# Recognition of a MerR-type protein by a helical minibinder

The target was a protein containing a MerR-type helix-turn-helix domain. Its site comprised a helix near the amino terminus, the loop before it, and a helix-and-loop segment farther along the chain. All structures and binding effects described here were computed, not measured.

Target sequence: MNIGQAARATGISAKMIRYYEDSGLIGPVARTDAGYRLYSPRDIHTLGFIKRSRDMGFSVERIGELLALWKDHSRHSADVKRMASEHIQVLRERIDQLQEMVQTVQALVDCCAGDGRPDCPILRDIETGVPLHGPATPTTFGQAAAGKRKHT

Starting binder, 67 residues: GALPEFRLKFLEELVDDAERAIRAGDDDAIYEAFDSMYQLSQVASNDGDVELYNKIISEMIRLAKKL

Structure prediction before any mutation:
């Protein structure tokens, strides 16, 4: 498969497939005589594993460790179980932080008069505290997205 | 993770691709550039790389204003 076919087959953008190759998460792929990348069925299977693991929230480092265990046909079931269990804890901490955010937003809704005035506290908090603008003052959301991942 | 300079250089390339696509009015290339930036943001979020995540989001917002 060429890179465009690999991207469609895996749901990884062509730019991100090159990112994984250049970062060393996947090894160098074969090339045609013209120098174009050529993806084998094994390469597509590996990229599919990476995509699914990314969607489950695994870090690049953890994906590399899982790939190493997966390619080792002797499979270390205790190591895989441990890594999956650790990841469940990461996900539970994210759920707790999201639940705190829901409670915060609910409290703002309960305080808002609902009359559409421009100074509604819900709109003010979104403008000043939403992590889409970065972690400048994110007590709940930014900690959910960033802080706990360093521990897992 | 990858070296911070490697990731930032990769993001710069995605931003350049997006800007060229916007100037050309190439909707498919615009979609591909934003999809790539979104996928890199998933990588950054999963890695806890807050600095990279914030830069990606900031660039996507800035570029979206040009659409």
């Amino acid at each position: 498969m060429n890179i465009g076919q690999a991207a469609r087959a895996t749901g990884i953008s062509a730019k991100m497939i090159r990112y994984y190759e250049d970062s060393g998460l996947i090894g160098p792929v074969a090339r045609t005589d013209a120098g174009y990348r050529l993806y084998s069925p094994r390469d597509i299977h590996t990229l599919g594993f990476i995509k699914r693991s990314r969607d489950m929230g695994f870090s690049v480092e953890r994906i590399g460790e899982l790939l190493a265990l997966w390619k080792d046909h002797s499979r270390h079931s205790a190591d895989v179980k441990r890594m999956a269990s650790e990841h469940i804890q990461v996900l539970r901490e994210r759920i707790d932080q999201l639940q705190e955010m829901v409670q915060t937003v609910q409290a703002l809704v309960d305080c808002c008069a609902g009359d559409g005035r421009p100074d509604c506290p819900i709109l003010r908090d979104i403008e000043t505290g939403v992590p889409l603008h970065g972690p400048a003052t994110p007590t709940t959301f930014g900690q959910a997205a960033a802080g706990k991942r360093k521990h897992t | 993770g990858a070296l911070p300079e490697f990731r930032l250089k990769f993001l710069e390339e995605l931003v350049d691709d997006a800007e060229r696509a916007i100037r050309a009015g190439d909707d498919d290339a615009i979609y591909e550039a934003f999809d790539s930036m979104y996928q890199l943001s998933q990588v950054a979020s999963n890695d806890g790389d807050v600095e990279l995540y914030n830069k990606i989001i900031s660039e996507m917002i800035r570029l979206a204003k040009k659409l």

The binder's first helix laid Phe6, Arg7, Phe10, Leu14 and Asp17 along the target helix bearing Lys15, Met16 and Tyr19. Its second helix reached the target's Gly11–Ser13 loop through Ser36 and Gln39, and the target's Arg54–Val60 segment through Gln39, Gln42, Asn46 and Asp47. Each mutant was made from, and compared with, the best binder so far, called the incumbent.

## 1. Leu40 to Phe

Swapping Leu40 to Phe was predicted to make the binder tighter than the starting design. Both side chains, projecting from the second helix, rested against target Met16 and Tyr19. The larger ring probably fitted this sulfur-bearing and aromatic surface better, although binder Arg7 stopped packing against target Tyr19. The mutant became the incumbent.

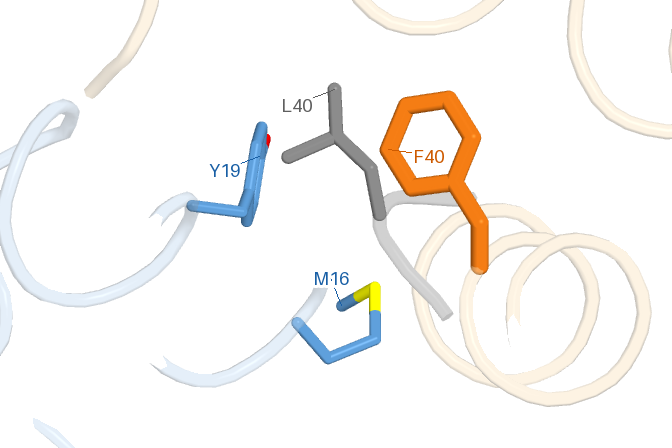
Leu40 to Phe, with the old side chain gray, the new one orange, and target Met16 and Tyr19 blue. The close-ups each come from a single predicted structure, whose polar contacts are dashed; some don't hold up in repeat predictions, and the text doesn't count them.

## 2. Phe40 to Ser and Asn46 to Phe

With Phe40 to Ser and Asn46 to Phe, the modelled interaction suffered severely. The mutant could not be placed reliably on the target. Serine removed the ring covering target Met16 and Tyr19, while phenylalanine lacked the amide suited to hydrogen bonding with the target backbone at Arg54 and Phe58. Either loss could have been responsible.

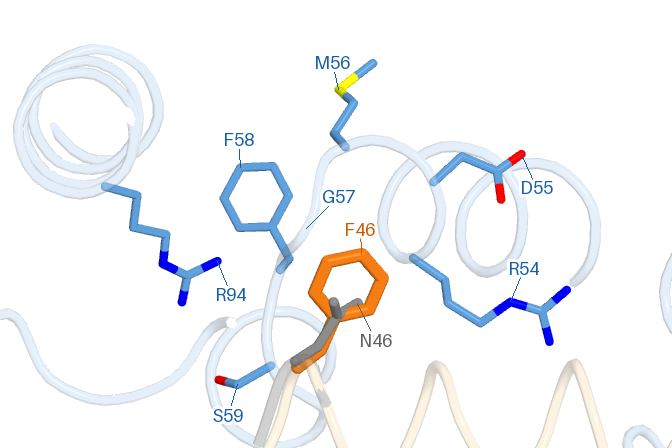
Asn46 to Phe, overlaid on the incumbent's pose, beside target Arg54 through Ser59.

## 3. Gln42 to Gly

For Gln42 to Gly, predicted binding deteriorated sharply. Gln42, in the second helix, had leaned on target Arg54; glycine kept no lasting contact. The binder shifted, and its Gln39 lost both packing and hydrogen bonding with that arginine. Gln42 may therefore have supported its neighbour, though glycine could also have loosened the helix.

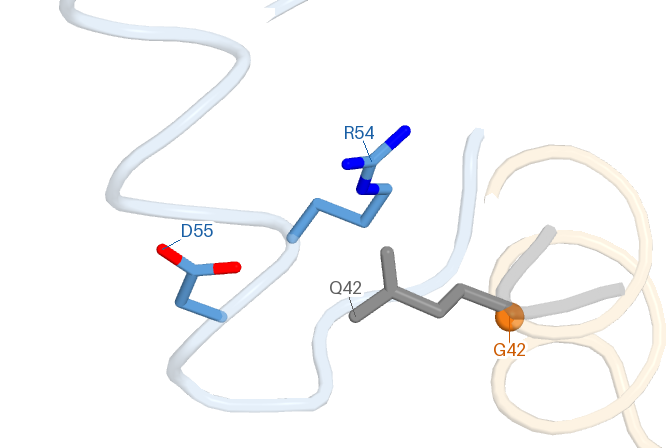
Gln42 to Gly beside target Arg54 and Asp55.

## 4. Phe6 to Trp and Glu13 to Asp

Together, Phe6 to Trp and Glu13 to Asp were expected to give a looser binder than the incumbent. Phe6 had lain against target Tyr19, Asp22 and Ser23; in a shifted pose, tryptophan lost Asp22. Binder position 13 had no steady contact in either form. The bulkier ring may have fitted poorly, or aspartate may have weakened the first helix.

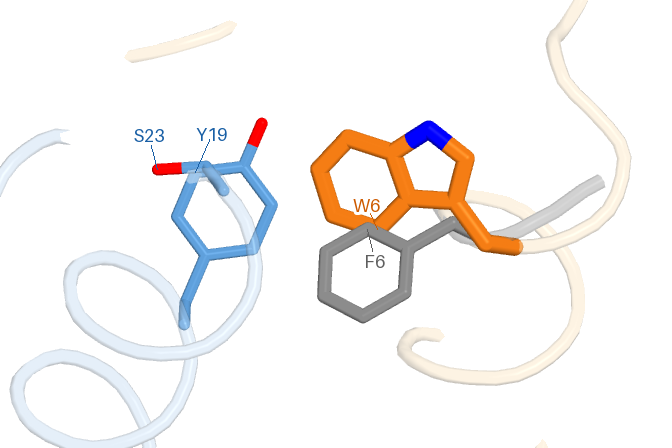
Phe6 to Trp near target Tyr19 and Ser23, with the old binder overlaid on the new pose.

## 5. Phe34 to Tyr and Ile61 to Arg

With Phe34 to Tyr and Ile61 to Arg, the computed interaction benefited. Neither position, in the second and third helices respectively, engaged the target steadily before or after. Both became more polar and the pose moved, but the contacts did not explain the gain or assign it to either swap. Both joined Phe40 in the new incumbent.

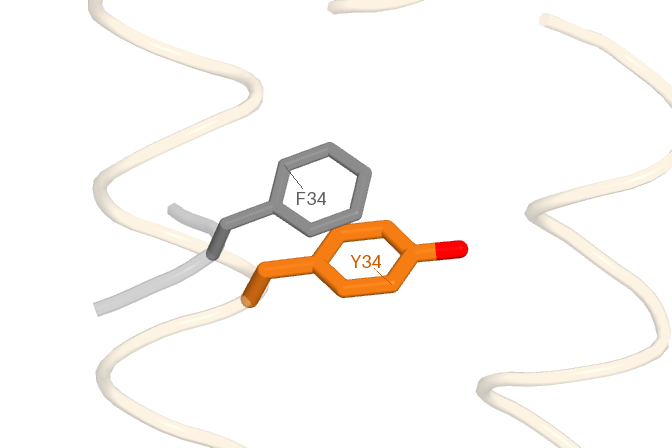
Phe34 to Tyr, with no target residue near enough to draw.

## 6. Gln42 to Trp

On swapping Gln42 to Trp, predicted binding deteriorated. Tryptophan still lay against target Arg54, but binder Gln39 lost its packing with target Ser13. An indole can pair favorably with arginine, yet both it and glycine fell short here, suggesting that a flexible, medium-sized side chain better preserved the arrangement around Gln39.

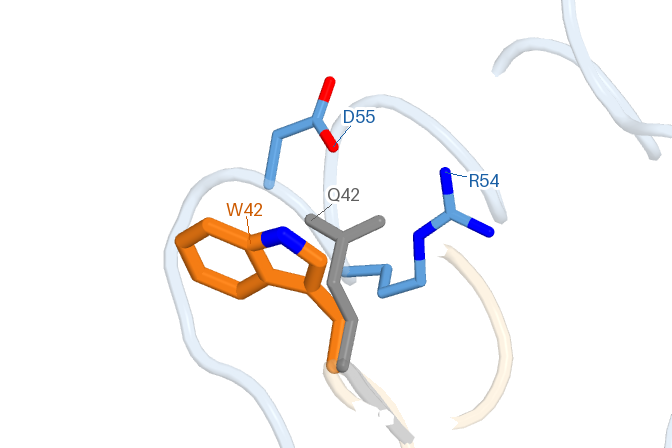
Gln42 to Trp next to target Arg54 and Asp55.

## 7. Gln39 to Ser

Gln39 to Ser made the binder looser in the prediction. Glutamine had hydrogen bonded to target Arg54 and the backbone of Gly11 and Ser13, while nestling among Ile12, Ser13, Met16 and Arg54. Serine touched only target Met16, and the binder moved. Although polar, it was apparently too short to bridge the loop and the arginine.

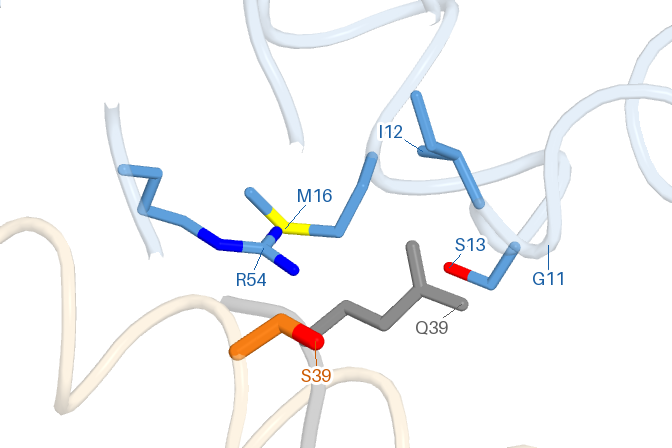
Gln39 to Ser among target Gly11, Ile12, Ser13, Met16 and Arg54.

## 8. Ser36 to Asn

The modelled interaction between the target and the Ser36 to Asn mutant suffered greatly. Like serine, asparagine hydrogen bonded to target Ser13 and touched Lys15, and binder Glu13 even gained a salt bridge to that lysine. The contacts left the loss unexplained; perhaps this second-helix position comfortably accommodated only a small side chain.

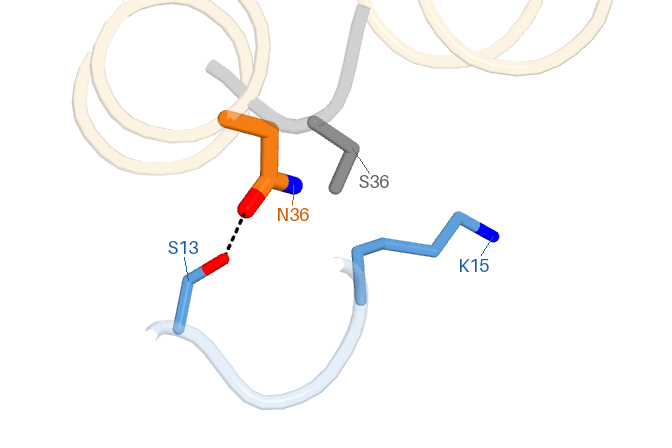
Ser36 to Asn beside target Ser13 and Lys15.

## 9. Gln39 to Leu and Gln42 to Thr

With Gln39 to Leu and Gln42 to Thr, predicted binding fell far below the incumbent's. No dependable pose emerged. Leucine could not supply glutamine's hydrogen bonds to the target loop, and the shorter threonine may have reached target Arg54 less well, but their effects could not be separated.

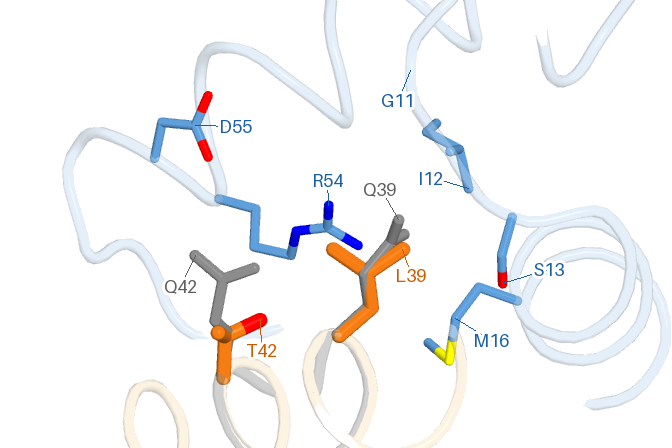
Gln39 to Leu and Gln42 to Thr, overlaid on the incumbent's pose, near target Gly11 through Ser13, Met16 and Arg54.

## 10. Phe10 to Tyr and Gln39 to Thr

Phe10 to Tyr and Gln39 to Thr were predicted to make a much looser binder. Its placement on the target was uncertain. Tyrosine added a hydroxyl to a ring that had sat against target Lys15, Met16 and Tyr19. Threonine probably shared serine's lack of reach at position 39, so the result did not establish whether that hydroxyl was tolerated.

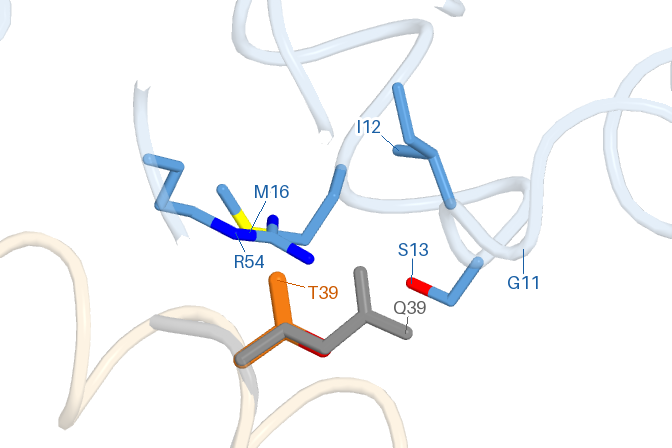
Gln39 to Thr, overlaid on the incumbent's pose, near target Gly11 through Ser13, Met16 and Arg54.

## 11. Glu12 to Ala and Val50 to Thr

After Glu12 to Ala and Val50 to Thr, the computed interaction was essentially unaffected. The pose shifted, but these positions in the first and third helices had no persistent target partner before or after. That plausibly made their charge and polarity unimportant, and the incumbent stayed.

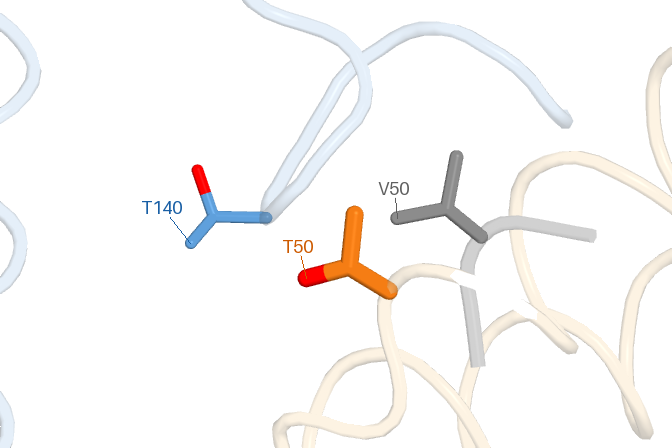
Val50 to Thr near target Thr140.

## 12. Ser45 to Asp

For Ser45 to Asp, predicted binding held steady. Serine, late in the second helix, had no regular target contact, and aspartate only grazed target Arg94. The opposite charges formed no salt bridge, which may explain the lack of benefit. The swap was not kept.

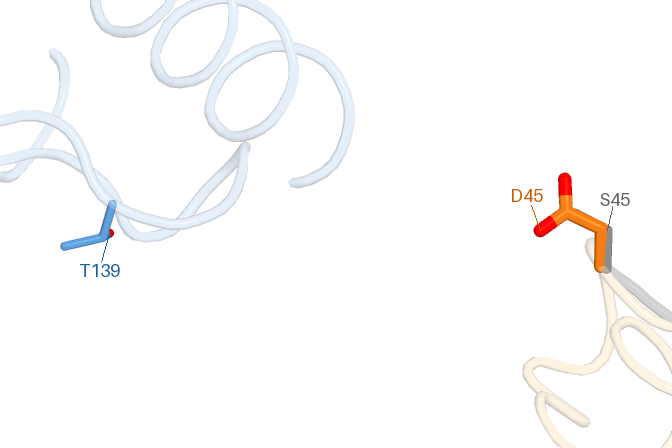
Ser45 to Asp near target Thr139.

## 13. Asn54 to Pro

Asn54 to Pro was expected to leave the binder neither tighter nor looser. Neither residue made lasting contact with the target, although the pose changed. Proline usually disrupts helices, so its apparent tolerance in the third helix said little about folding stability. The incumbent was retained.

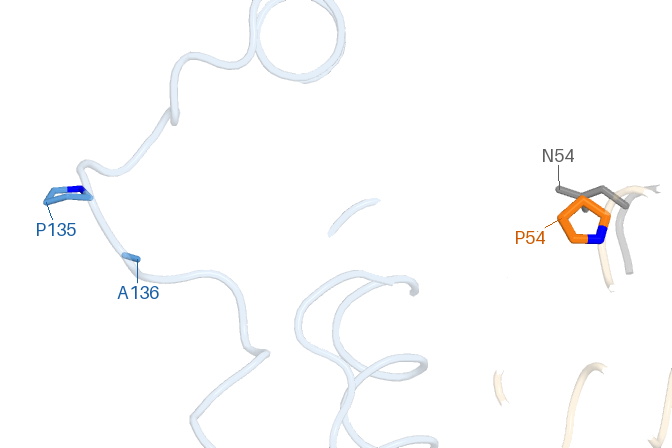
Asn54 to Pro near target Pro135 and Ala136.

## 14. Phe10 to Ile

The predicted interaction with the Phe10 to Ile mutant suffered heavily. From the first helix, phenylalanine had spanned target Lys15, Met16 and Tyr19, whereas isoleucine merely brushed Tyr19. Hydrophobicity alone thus seemed insufficient without the length and flat face of the ring.

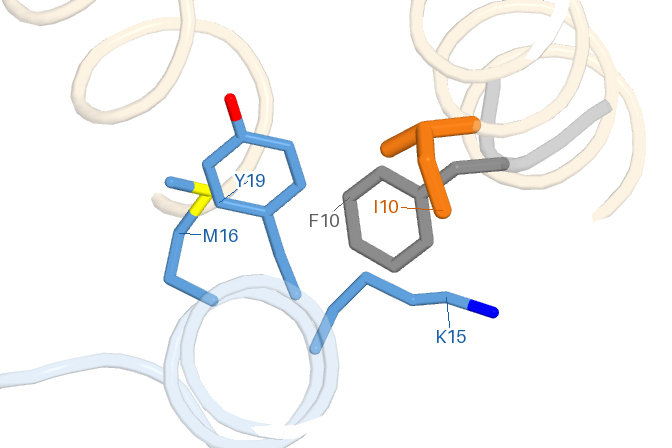
Phe10 to Ile facing target Lys15, Met16 and Tyr19.

## 15. Val50 to Leu

With Val50 to Leu, computed binding stayed level with the incumbent's. The longer leucine reached target Thr140, where valine had no steady partner, while binder Gln39 lost packing against target Ser13. These changes may have cancelled, or both may have been minor. Valine was kept.

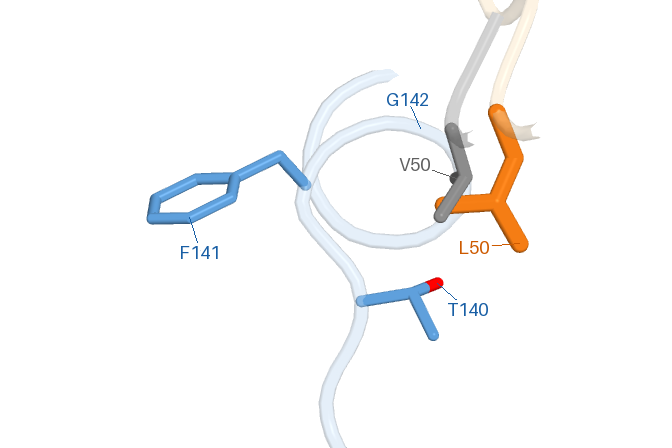
Val50 to Leu beside target Thr140, Phe141 and Gly142.

## 16. Gln39 to Ala and Tyr53 to Leu

Gln39 to Ala and Tyr53 to Leu made the modelled binder far looser. Alanine retained only target Met16, giving up the hydrogen bonds to the loop and Arg54. In the third helix, leucine lost tyrosine's faint contact with target Ala136. A new salt bridge from binder Glu13 to target Lys15 did not compensate. Losing Gln39 was the likelier cause, though the second swap may have contributed.

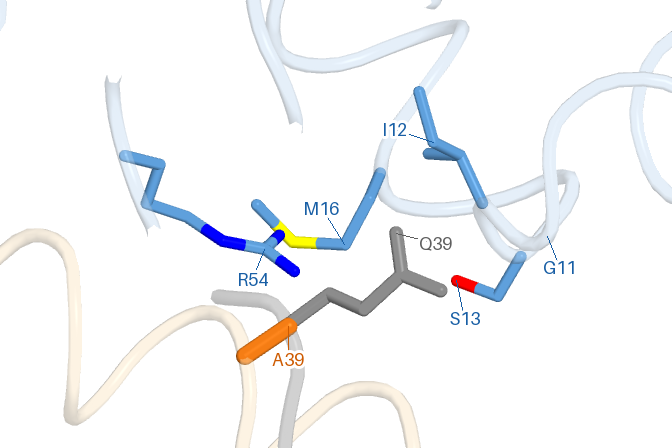
Gln39 to Ala among target Gly11 through Ser13, Met16 and Arg54.

## 17. Phe10 to Leu and Asp17 to Asn

With Phe10 to Leu and Asp17 to Asn, the predicted interaction suffered badly. Leucine kept only target Tyr19, and neutral asparagine reduced the salt bridge with target Lys15 to a glancing touch. As the binder moved, its Phe6, Gln39 and Phe40 lost target Ser23, Met16 and Tyr19, respectively. The paired first-helix swaps thus appeared to unsettle the second helix's contacts too.

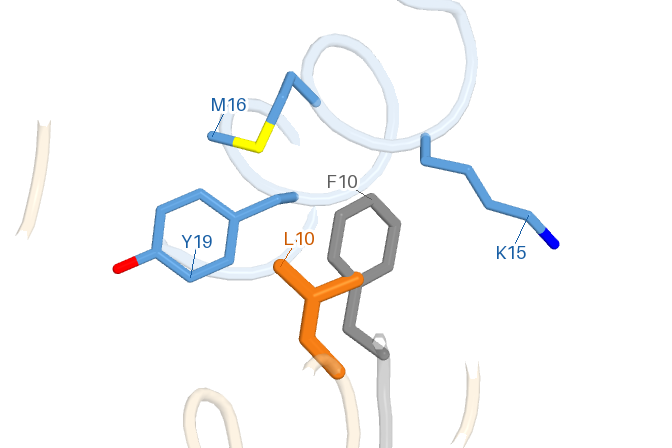
Phe10 to Leu facing target Lys15, Met16 and Tyr19.

## 18. Phe10 to Arg

For Phe10 to Arg, modelled binding deteriorated steeply. Arginine stayed against target Tyr19 and formed a salt bridge with Asp22, but left Lys15 and Met16. The pose shifted, and binder Asp17 gained packing against target Lys15. The new ion pair apparently could not replace the ring's broad nonpolar contact, which isoleucine and leucine had also failed to reproduce.

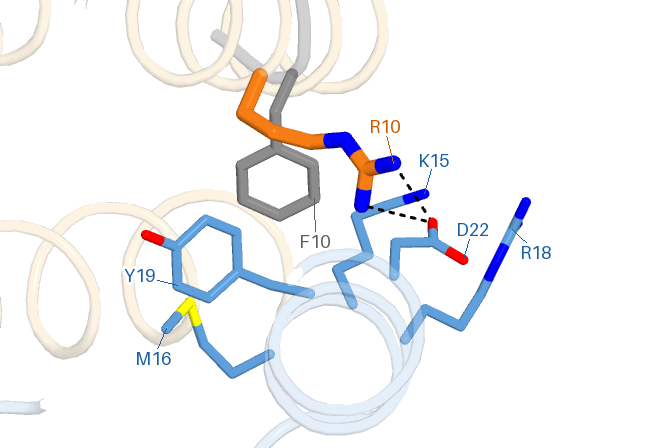
Phe10 to Arg with target Lys15, Met16, Arg18, Tyr19 and Asp22.

## 19. Leu14 to Tyr and Gly48 to Tyr

Leu14 to Tyr and Gly48 to Tyr were predicted to loosen binding greatly. Tyr14 kept leucine's contact with target Lys15, hydrogen bonded to its backbone and reached Met16. Tyr48, replacing an unengaged loop glycine, touched and hydrogen bonded to target Arg94. However, the binder shifted: its Phe10 traded target Lys15 and Met16 for Asp22, its Asp17 pressed against Lys15, and its Gln39 lost packing with Ser13. The added contacts may have displaced more valuable ones, or the loop may have needed glycine's flexibility.

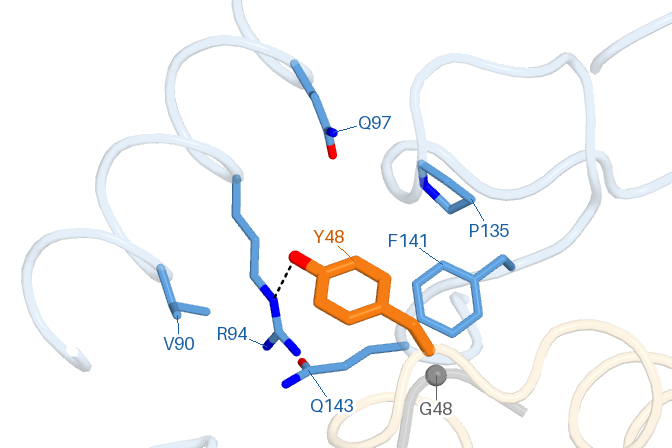
Gly48 to Tyr near target Val90, Arg94 and Gln97.

## The resulting design and the target's preferences

The best design was mutant 5, carrying Leu40 to Phe, Phe34 to Tyr and Ile61 to Arg. Its interface was confidently modelled, and its predicted binding was far better than the starting design's.

Final binder: GALPEFRLKFLEELVDDAERAIRAGDDDAIYEAYDSMYQFSQVASNDGDVELYNKIISEMRRLAKKL

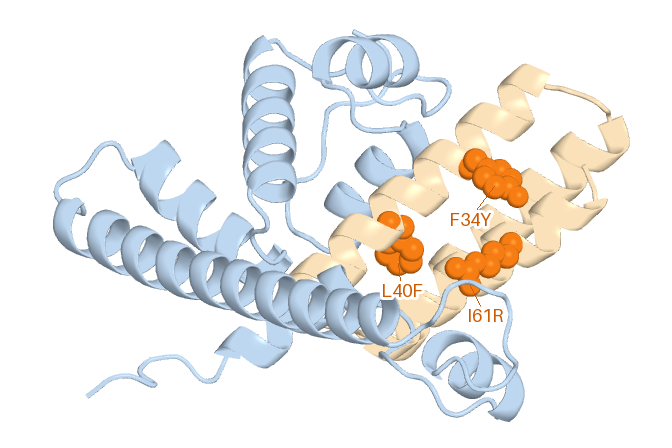
The final complex, with the target pale blue, the binder pale orange, and the swapped side chains Tyr34, Phe40 and Arg61 as orange spheres.

The predictions favored phenylalanines at binder positions 10 and 40, covering target Met16 and Tyr19. Beside them, they favored glutamine at 39, long and polar enough to join the target's loop backbone to Arg54, along with glutamine at 42 and a small serine at 36. Tyr34 and Arg61 were favored as a pair, for reasons the contacts did not reveal.

Around this center, binder Phe6 and Leu14 supplied nonpolar packing, Asp17 paired with target Lys15, and Asn46 bonded to the target backbone; these were changed only in double swaps, so their individual requirements remained uncertain. Binder Arg7 and Asp47, which hydrogen bonded to target Tyr19 and the Val60 backbone, went untested.

The predictions argued against aliphatic or charged replacements for the binder's Phe10, shortening Gln39, enlarging Ser36, and placing either glycine or a bulky ring at 42. Extra peripheral contacts brought no predicted gain when the central aromatic packing or the glutamine bridge was lost.